# Antibody Fv variants against an Acetobacteraceae copper chaperone

The target is a copper chaperone from Acetobacteraceae: MMRFTIENMNCGGCAKGVTATVKAADPSAEIEVQLDRKEITVSGGRTDSDALRGALQAAGWKAETAPA

The starting Fv, numbered sequentially along each chain: VH: QVQLVQSGAEVKKPGSSVKVSCKASGYTSTYAIVSWVRQAPGQGLEYLGIIFLATLYANYNEKFKGRVTITADKSTSTAYMELSSLRSEDTAVYYCARLEFSSSRSGIQPEVWGQGTMVTVSS VL: DVVMTQSPLSLPVTLGQPASISCRSSQSDDDDYGRPSFYWFQQRPGQSPRRLIYKGSNRDSGVPDRFSGSGSGTDFTLKISRVEAEDVGVYYCMQTPLFIQTFGQGTKLEIK

The two are predicted to dock like this:
Amino acid sequence: MMRFTIENMNCGGCAKGVTATVKAADPSAEIEVQLDRKEITVSGGRTDSDALRGALQAAGWKAETAPA
Amino acid sequence: QVQLVQSGAEVKKPGSSVKVSCKASGYTSTYAIVSWVRQAPGQGLEYLGIIFLATLYANYNEKFKGRVTITADKSTSTAYMELSSLRSEDTAVYYCARLEFSSSRSGIQPEVWGQGTMVTVSS
Amino acid sequence: DVVMTQSPLSLPVTLGQPASISCRSSQSDDDDYGRPSFYWFQQRPGQSPRRLIYKGSNRDSGVPDRFSGSGSGTDFTLKISRVEAEDVGVYYCMQTPLFIQTFGQGTKLEIK
């Protein structure tokens, strides 16, 4: 299970965009969004946390890894 | 520093396929995205697709109706773009571009482009 | 579908004078698949494209400080404070919703 903080995830539309970004980078991933804490958890995927952070950052999200 | 070297120019007949290679030299990692873009003579840049090297998952521009296939071989640090059912309007320079992410780096992540591969489709 | 509209498409400039290129995205709320950032690319005659500006306003390594990016929302601008001879070429804006790279039409900068 991977966890990220996403500083610029401020709204429901942002949460949808983050989810779509993760799915585009890793279609097998399952995502849970905690919008009030600006966090996501990712499980069941094929990527590691560094690769997924890179994909999120490439899409314009201010993503950092967080302790699981 | 990473350099991208693409395969040489090709002349193809309509209905055939072309496969362009893009080899990275220097430091490379699985934390990279490779995209493919083309430019018809006198025209602008047109996106074809992208591959995530960590998963080998590819995403494509729907305009090409499944004619494009993008793959990569990590052992040779080479990405490939294959375009099938070629038409005269596919005549273009085809570019690869690579963006690497470093786990130890924050800030600017360099993007490197290949030199381009001219594909001419004529009967 | 996202459309990137550049203005002007042709930009003749006197050496040493400023230049400004605008780019607008058609992105709508229904297509909000991320927080797209704007990028600017330069293509000199006979060369591959090169990134100048990433994520709206950040200059890439080795890009002279006479280039600057600015803007917000769907409207972005590339400025060159003093045009030099080596700035001749075509400039493209781009954004990457869901990693789909959408380029503007290009702006051809020429010395008059």
């Amino acid at each position: 299970m991977m966890r990220f903080t996403i500083e610029n995830m401020n709204c429901g539309g942002c949460a949808k965009g983050v989810t779509a970004t993760v799915k585009a980078a890793d279609p097998s991933a399952e995502i849970e969004v905690q919008l009030d804490r600006k966090e996501i958890t990712v499980s069941g995927g094929r990527t590691d946390s560094d690769a997924l952070r890179g994909a999120l950052q490439a899409a314009g999200w201010k993503a950092e890894t967080a302790p699981a | 520093q990473v350099q991208l070297v693409q395969s040489g120019a090709e002349v193809k007949k309509p209905g055939s396929s072309v496969k362009v290679s893009c080899k990275a030299s220097g430091y490379t990692s699985t934390y990279a995205i490779v995209s493919w873009v083309r430019q018809a003579p006198g025209q602008g840049l047109e996106y074809l697709g992208i591959i995530f090297l960590a998963t080998l998952y590819a995403n494509y521009n729907e305009k090409f109706k499944g004619r494009v296939t993008i793959t990569a071989d990590k052992s040779t640090s080479t990405a490939y773009m294959e375009l099938s059912s070629l038409r005269s309007e596919d005549t273009a320079v085809y570019y690869c571009a690579r963006l690497e992410f470093s786990s130890s780096r924050s800030g600017i992540q360099p993007e490197v482009w290949g030199q381009g591969t001219m594909v001419t489709v004529s009967s | 579908d996202v459309v990137m509209t550049q203005s002007p498409l042709s930009l003749p400039v006197t050496l040493g004078q400023p230049a400004s290129i605008s780019c607008r995205s058609s992105q709508s709320d229904d297509d909000d698949y991320g927080r797209p950032s704007f990028y600017w690319f330069q293509q000199r005659p006979g060369q591959s494209p090169r990134r100048l500006i990433y994520k709206g306003s950040n200059r890439d390594s080795g890009v002279p400080d006479r280039f600057s990016g600015s803007g917000s929302g769907t409207d972005f601008t590339l400025k060159i404070s003093r045009v030099e001879a080596e700035d001749v070429g075509v400039y493209y804006c781009m954004q990457t919703p869901l990693f789909i790279q959408t380029f503007g039409q290009g702006t051809k900068l020429e010395i008059k």

Every structure and binding effect described here is predicted by computation, not measured.

## Heavy CDR2 and the light-chain loops

The first mutant has arginine in place of heavy Tyr57, which rests against target Ala24 and Pro27, and asparagine in place of light Gly34, which grazes target Trp61. It ranks about level with the start, so neither substitution is kept. Arg57 touches only Pro27, Asn34 brushes target Asn8, Asn10 and Cys14, and the heavy Ser103 backbone gains a hydrogen bond to target Arg53. Small gains and losses may cancel.

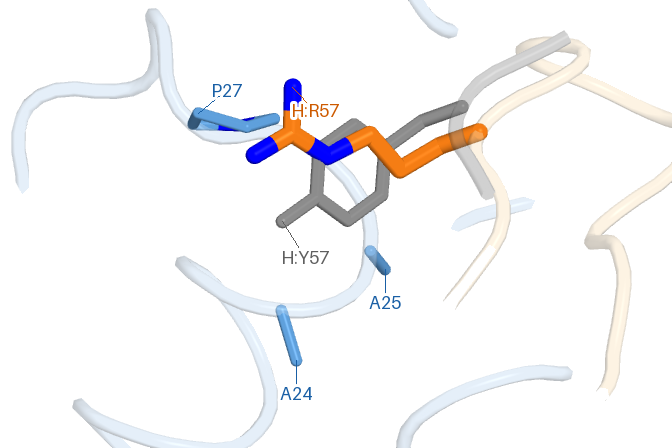
Arginine (orange) in place of heavy Tyr57 (gray), with target Ala24, Ala25 and Pro27 (blue). Only one of the repeated predictions is pictured each time, with dashes for its possible hydrogen bonds; some don't hold up in repeat predictions, and the text doesn't count them.

Next come valine in place of heavy Thr55 and histidine in place of light Phe99. Thr55 hydrogen-bonds to the target's Ala25 backbone and touches its Thr47; Phe99 lies among target Thr21, Ala24, Ala55, Ala58 and Ala59. The mutant ranks lower. It has no reliable modelled pose, but valine lacks the hydrogen-bonding hydroxyl and histidine is rather polar for an alanine patch, so either could be responsible.

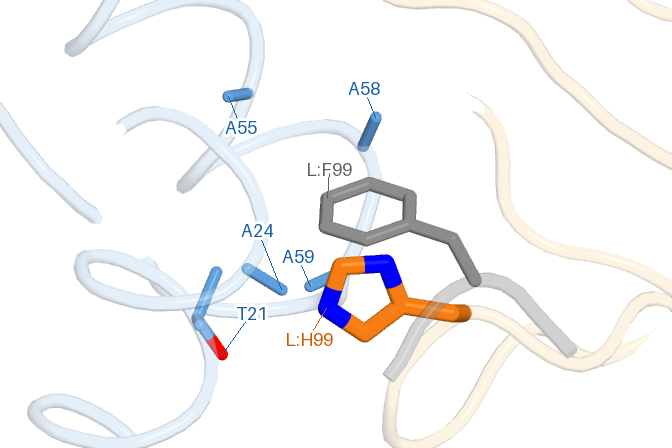
Histidine in place of light Phe99, with target Thr21, Ala24, Ala55, Ala58 and Ala59.

Another mutant puts threonine in place of light Tyr33, which just reaches target Gly17, and tyrosine in place of light Phe99 on that alanine patch. It is predicted to bind worse than the start. Its placement is uncertain; burying a hydroxyl among methyl groups may be costly, though Thr33 could also contribute.

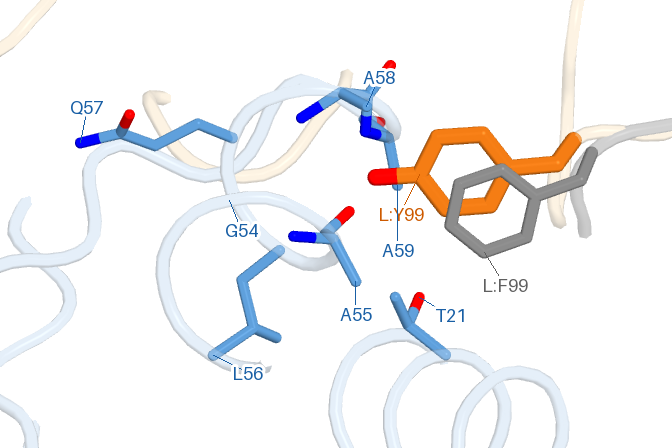
Tyrosine in place of light Phe99, overlaid on the earlier pose, with target Thr21 and Gly54 through Ala59.

## Heavy CDR1 and CDR2

Arginine in place of heavy Tyr31 is paired with leucine in place of heavy Ile33. Tyr31 hydrogen-bonds to target Asp48 and also contacts Asp50 and Ala51, while Ile33 skims target Ala58. This mutant ranks far higher and becomes the best design so far.

Arg31 forms salt bridges with both aspartates, and Leu33 makes no lasting target contact. Heavy Phe101 trades target Ala58 for Ala51 and Ala55, and heavy Thr55 picks up target Asp26. A positive charge beside two carboxylates is the likeliest explanation, although the pair leaves room for an indirect effect of Leu33.

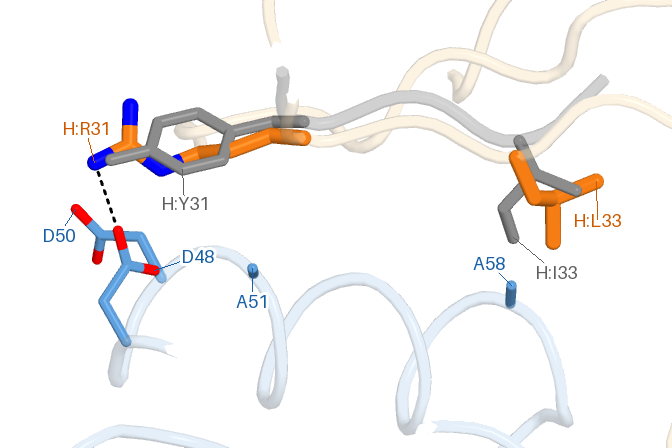
Arginine in place of heavy Tyr31 and leucine in place of heavy Ile33, with target Asp48, Asp50, Ala51 and Ala58.

On that background, tyrosine goes in place of heavy Phe52 and threonine in place of heavy Asn59. Phe52 sits against target Ala24 and Ala25, and Asn59 hydrogen-bonds to the Ala24 backbone. The result is a much poorer predicted binder. No dependable pose shows why, but the added hydroxyl may suit the alanines badly, and threonine may not reach the backbone.

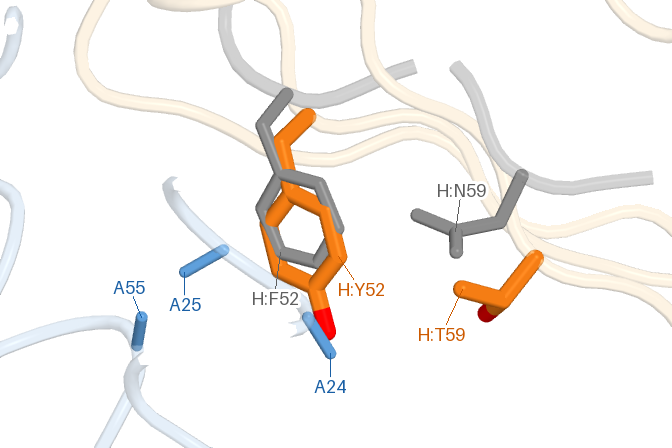
Tyrosine in place of heavy Phe52 and threonine in place of heavy Asn59, with target Ala24, Ala25 and Ala55.

Now take arginine in place of heavy Thr55, which contacts target Ala25 and Asp26, with alanine in place of light Arg35, which lightly touches target Asn8 and Ala59 through Trp61. The modelled interaction gets much weaker. Arg55 loses the Ala25 hydrogen bond and lies against target Arg46 and Thr47, where the two arginines probably repel. Ala35 settles on Trp61, light Tyr33 meets target Lys16, and light Tyr39 hydrogen-bonds to the target's Ala58 backbone, evidently without compensating.

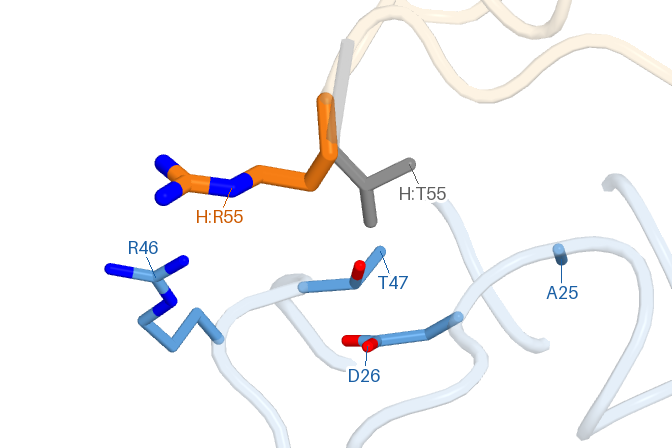
Arginine in place of heavy Thr55, with target Ala25, Asp26, Arg46 and Thr47.

## Light CDR1 and CDR2

Asparagine in place of light Ser37 changes a residue with no persistent target contact. The mutant is far inferior by the score. It yields no trustworthy pose, and the contacts do not explain the drop.

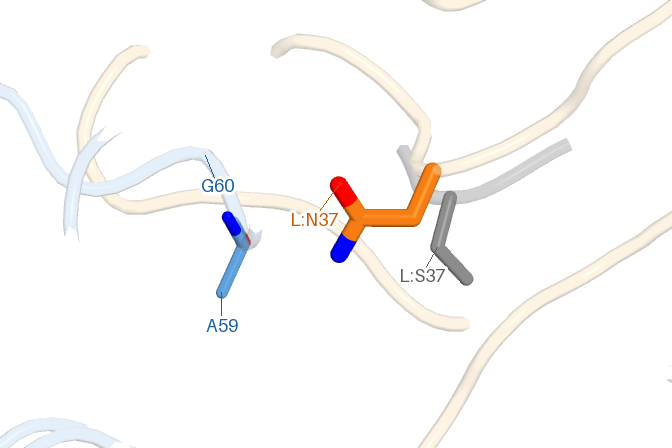
Asparagine in place of light Ser37, overlaid on the earlier pose, with target Ala59 and Gly60.

Histidine in place of light Lys55 alters a side chain that only grazes target Gln57. It ranks far below the best design so far. With the pose unresolved, one can only suggest that lysine's reach or charge matters more than its faint contact implies.

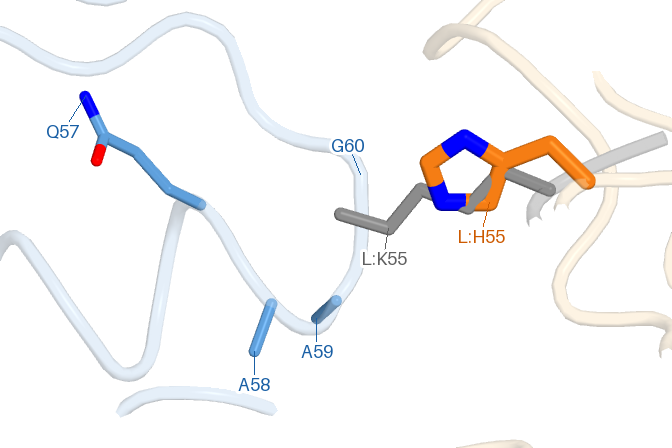
Histidine in place of light Lys55, with target Gln57, Ala58, Ala59 and Gly60.

Proline goes in place of light Gly34, which has no regular target contact in this background. The mutant is predicted to bind better and becomes the best design so far. Pro34 lies against target Trp61. Proline rings pair well with aromatic faces, and the restricted backbone may also steady the loop.

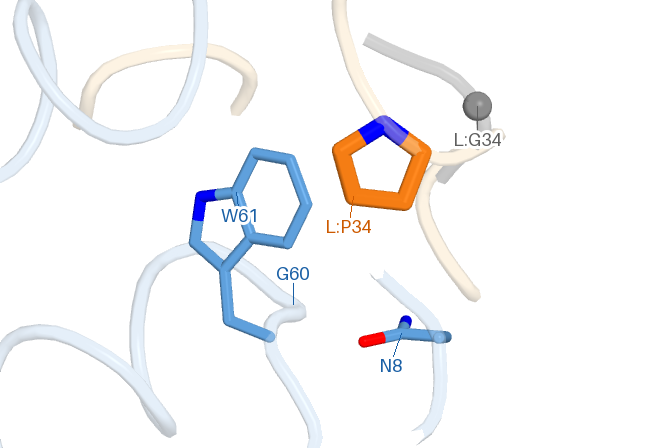
Proline in place of light Gly34, with target Asn8, Gly60 and Trp61.

## Along the target helices

Serine in place of heavy Gln109 replaces a side chain that hydrogen-bonds to the backbone of target Gly54. This ranks lower. Ser109 is apparently too short to hold any target contact, although light Pro34 gains one with target Gly60.

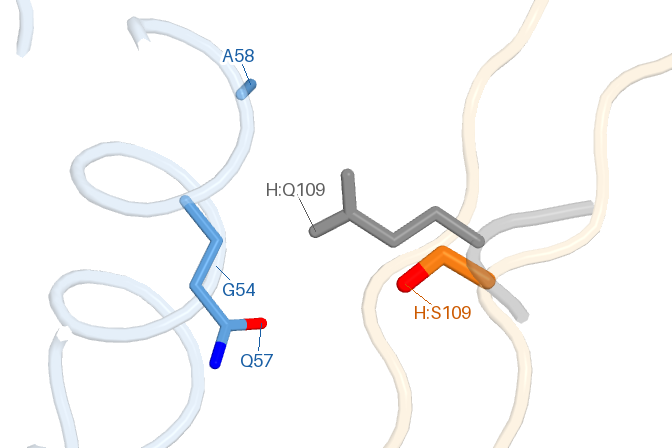
Serine in place of heavy Gln109, with target Gly54, Gln57 and Ala58.

The next substitution is phenylalanine in place of heavy Asn59, the hydrogen-bond partner of target Ala24. The modelled interaction gets weaker. The ring cannot make that backbone bond and finds no stable packing instead, which probably accounts for the loss.

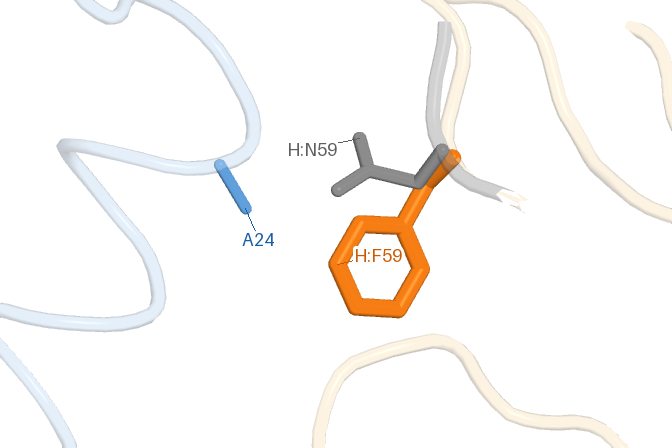
Phenylalanine in place of heavy Asn59, with target Ala24.

Asparagine in place of light Pro34, which rests on target Trp61, comes with isoleucine in place of light Phe99, which covers the target's alanine patch. This is a poorer predicted binder. Asn34 merely brushes target Asn8 and Asn10, while Ile99 keeps target Thr21 and Ala59 but loses Ala24, Ala55 and Ala58. Reduced nonpolar packing at either site could explain it.

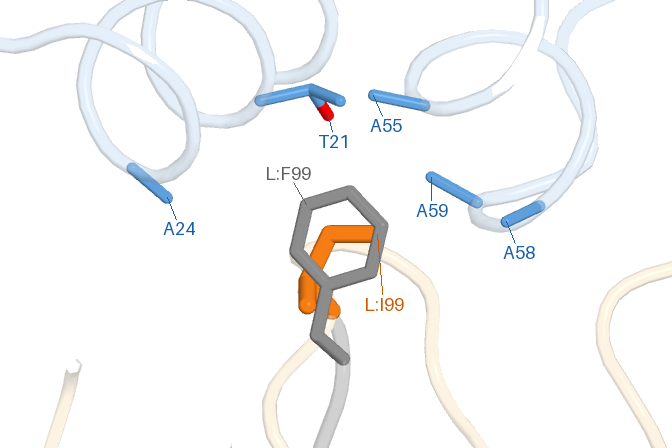
Isoleucine in place of light Phe99, with target Thr21, Ala24, Ala55, Ala58 and Ala59.

## Both CDR1 loops and heavy CDR3

Leucine in place of light Asp29 is combined with asparagine in place of light Ser37; neither original residue holds a target contact. The mutant is superior by the score, and both substitutions are carried forward.

Neither new side chain engages the target consistently. Elsewhere, light Pro34 adds target Gly60, light Lys55 hydrogen-bonds to the target's Gln57 backbone, and light Phe99 loses target Ala55. The effect seems indirect, perhaps through loop shape. Asn37 ranked far lower without Leu29 and Pro34, so its effect probably depends on one or both.

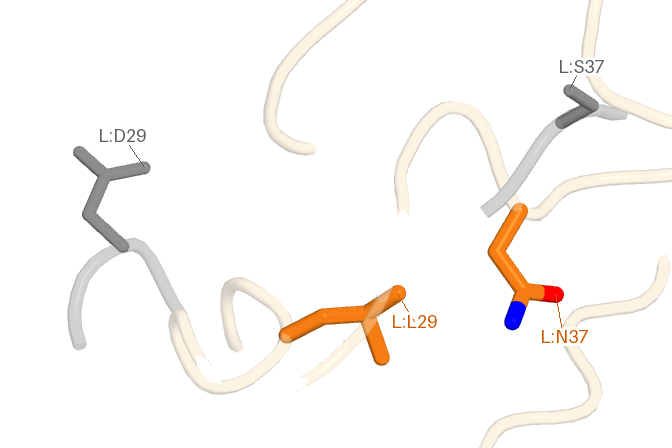
Leucine in place of light Asp29 and asparagine in place of light Ser37, with no target residue near enough to draw.

Asparagine goes in place of heavy Gln109, which now hydrogen-bonds to the backbones of target Gly54 and Ala58 and leans on Ala58. The mutant is predicted to bind much worse. Asn109 only skims target Gln57 and Ala58, heavy Phe101 loses target Ala51, and light Leu98 loses target Thr21. The same amide on a side chain one methylene shorter suggests, as serine did, that reach matters.

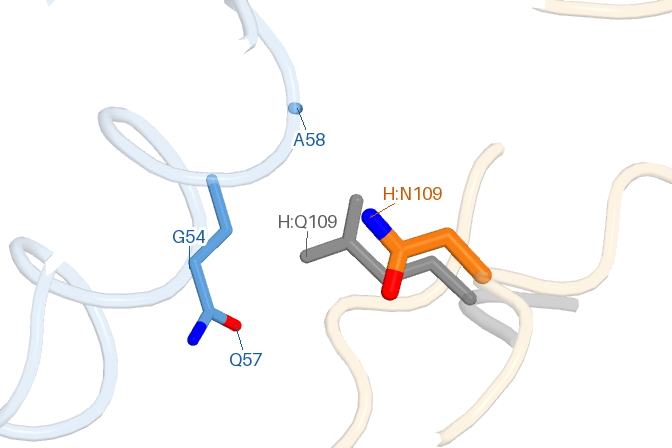
Asparagine in place of heavy Gln109, with target Gly54, Gln57 and Ala58.

Tyrosine in place of heavy Arg31, which bridges target Asp48 and Asp50, accompanies serine in place of light Pro34, which contacts target Gly60 and Trp61. This ranks far lower. Tyr31 offers a hydrogen bond to Asp48 but no salt bridges, and Ser34 only grazes target Asn8. Heavy Gln109 loses its bond to target Gly54, heavy Phe101 shifts from target Ala51 to Ala58, and light Arg35 gains Gly60. Lost charge pairing and lost proline packing may both contribute.

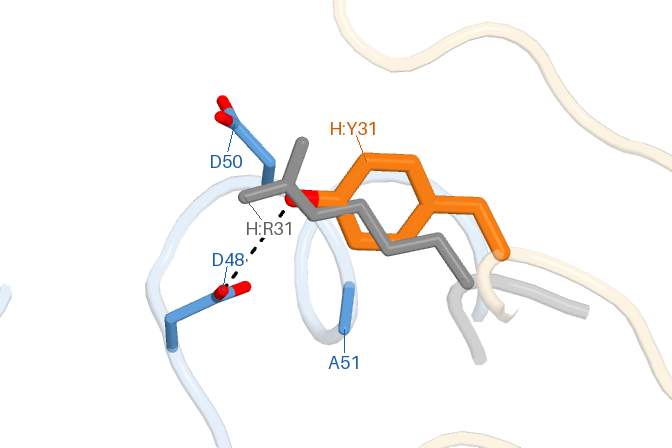
Tyrosine in place of heavy Arg31, with target Asp48, Asp50 and Ala51.

## The whole interface

The best design overall carries heavy Arg31 and Leu33 with light Leu29, Pro34 and Asn37. It ranks far higher than the start, and its interface is predicted with confidence.

Its sequence: VH: QVQLVQSGAEVKKPGSSVKVSCKASGYTSTRALVSWVRQAPGQGLEYLGIIFLATLYANYNEKFKGRVTITADKSTSTAYMELSSLRSEDTAVYYCARLEFSSSRSGIQPEVWGQGTMVTVSS VL: DVVMTQSPLSLPVTLGQPASISCRSSQSLDDDYPRPNFYWFQQRPGQSPRRLIYKGSNRDSGVPDRFSGSGSGTDFTLKISRVEAEDVGVYYCMQTPLFIQTFGQGTKLEIK

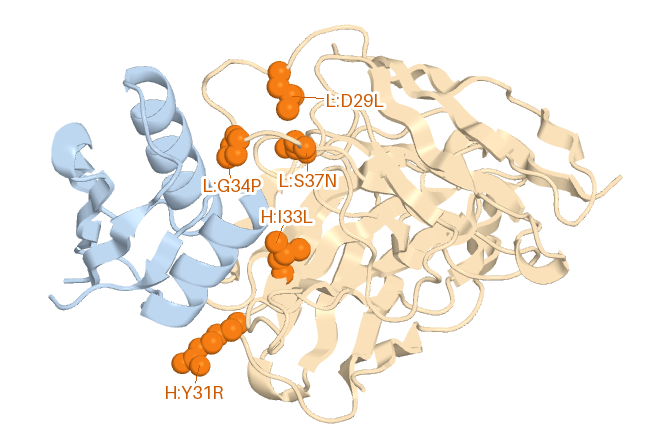
The whole complex, with the target pale blue, the binder pale orange and side chains that differ from the start as orange spheres.

The predictions favor arginine at heavy 31, facing target Asp48 and Asp50, and proline at light 34 against target Trp61. Over the alanine-rich helices they favor nonpolar rings: light Phe99 and heavy Phe52, each varied only alongside another substitution, with heavy Phe101 contributing contacts but untested. They also favor polar side chains that reach the target backbone: heavy Thr55 to Ala25, heavy Asn59 to Ala24, heavy Gln109 to Gly54 and Ala58, and light Lys55 to Gln57.

By the same predictions, avoid positive charge beside target Arg46, polar or smaller groups on the alanine patch, and shorter side chains at heavy 109. Judge light CDR1 substitutions in context, since even residues without target contacts can move the ranking sharply.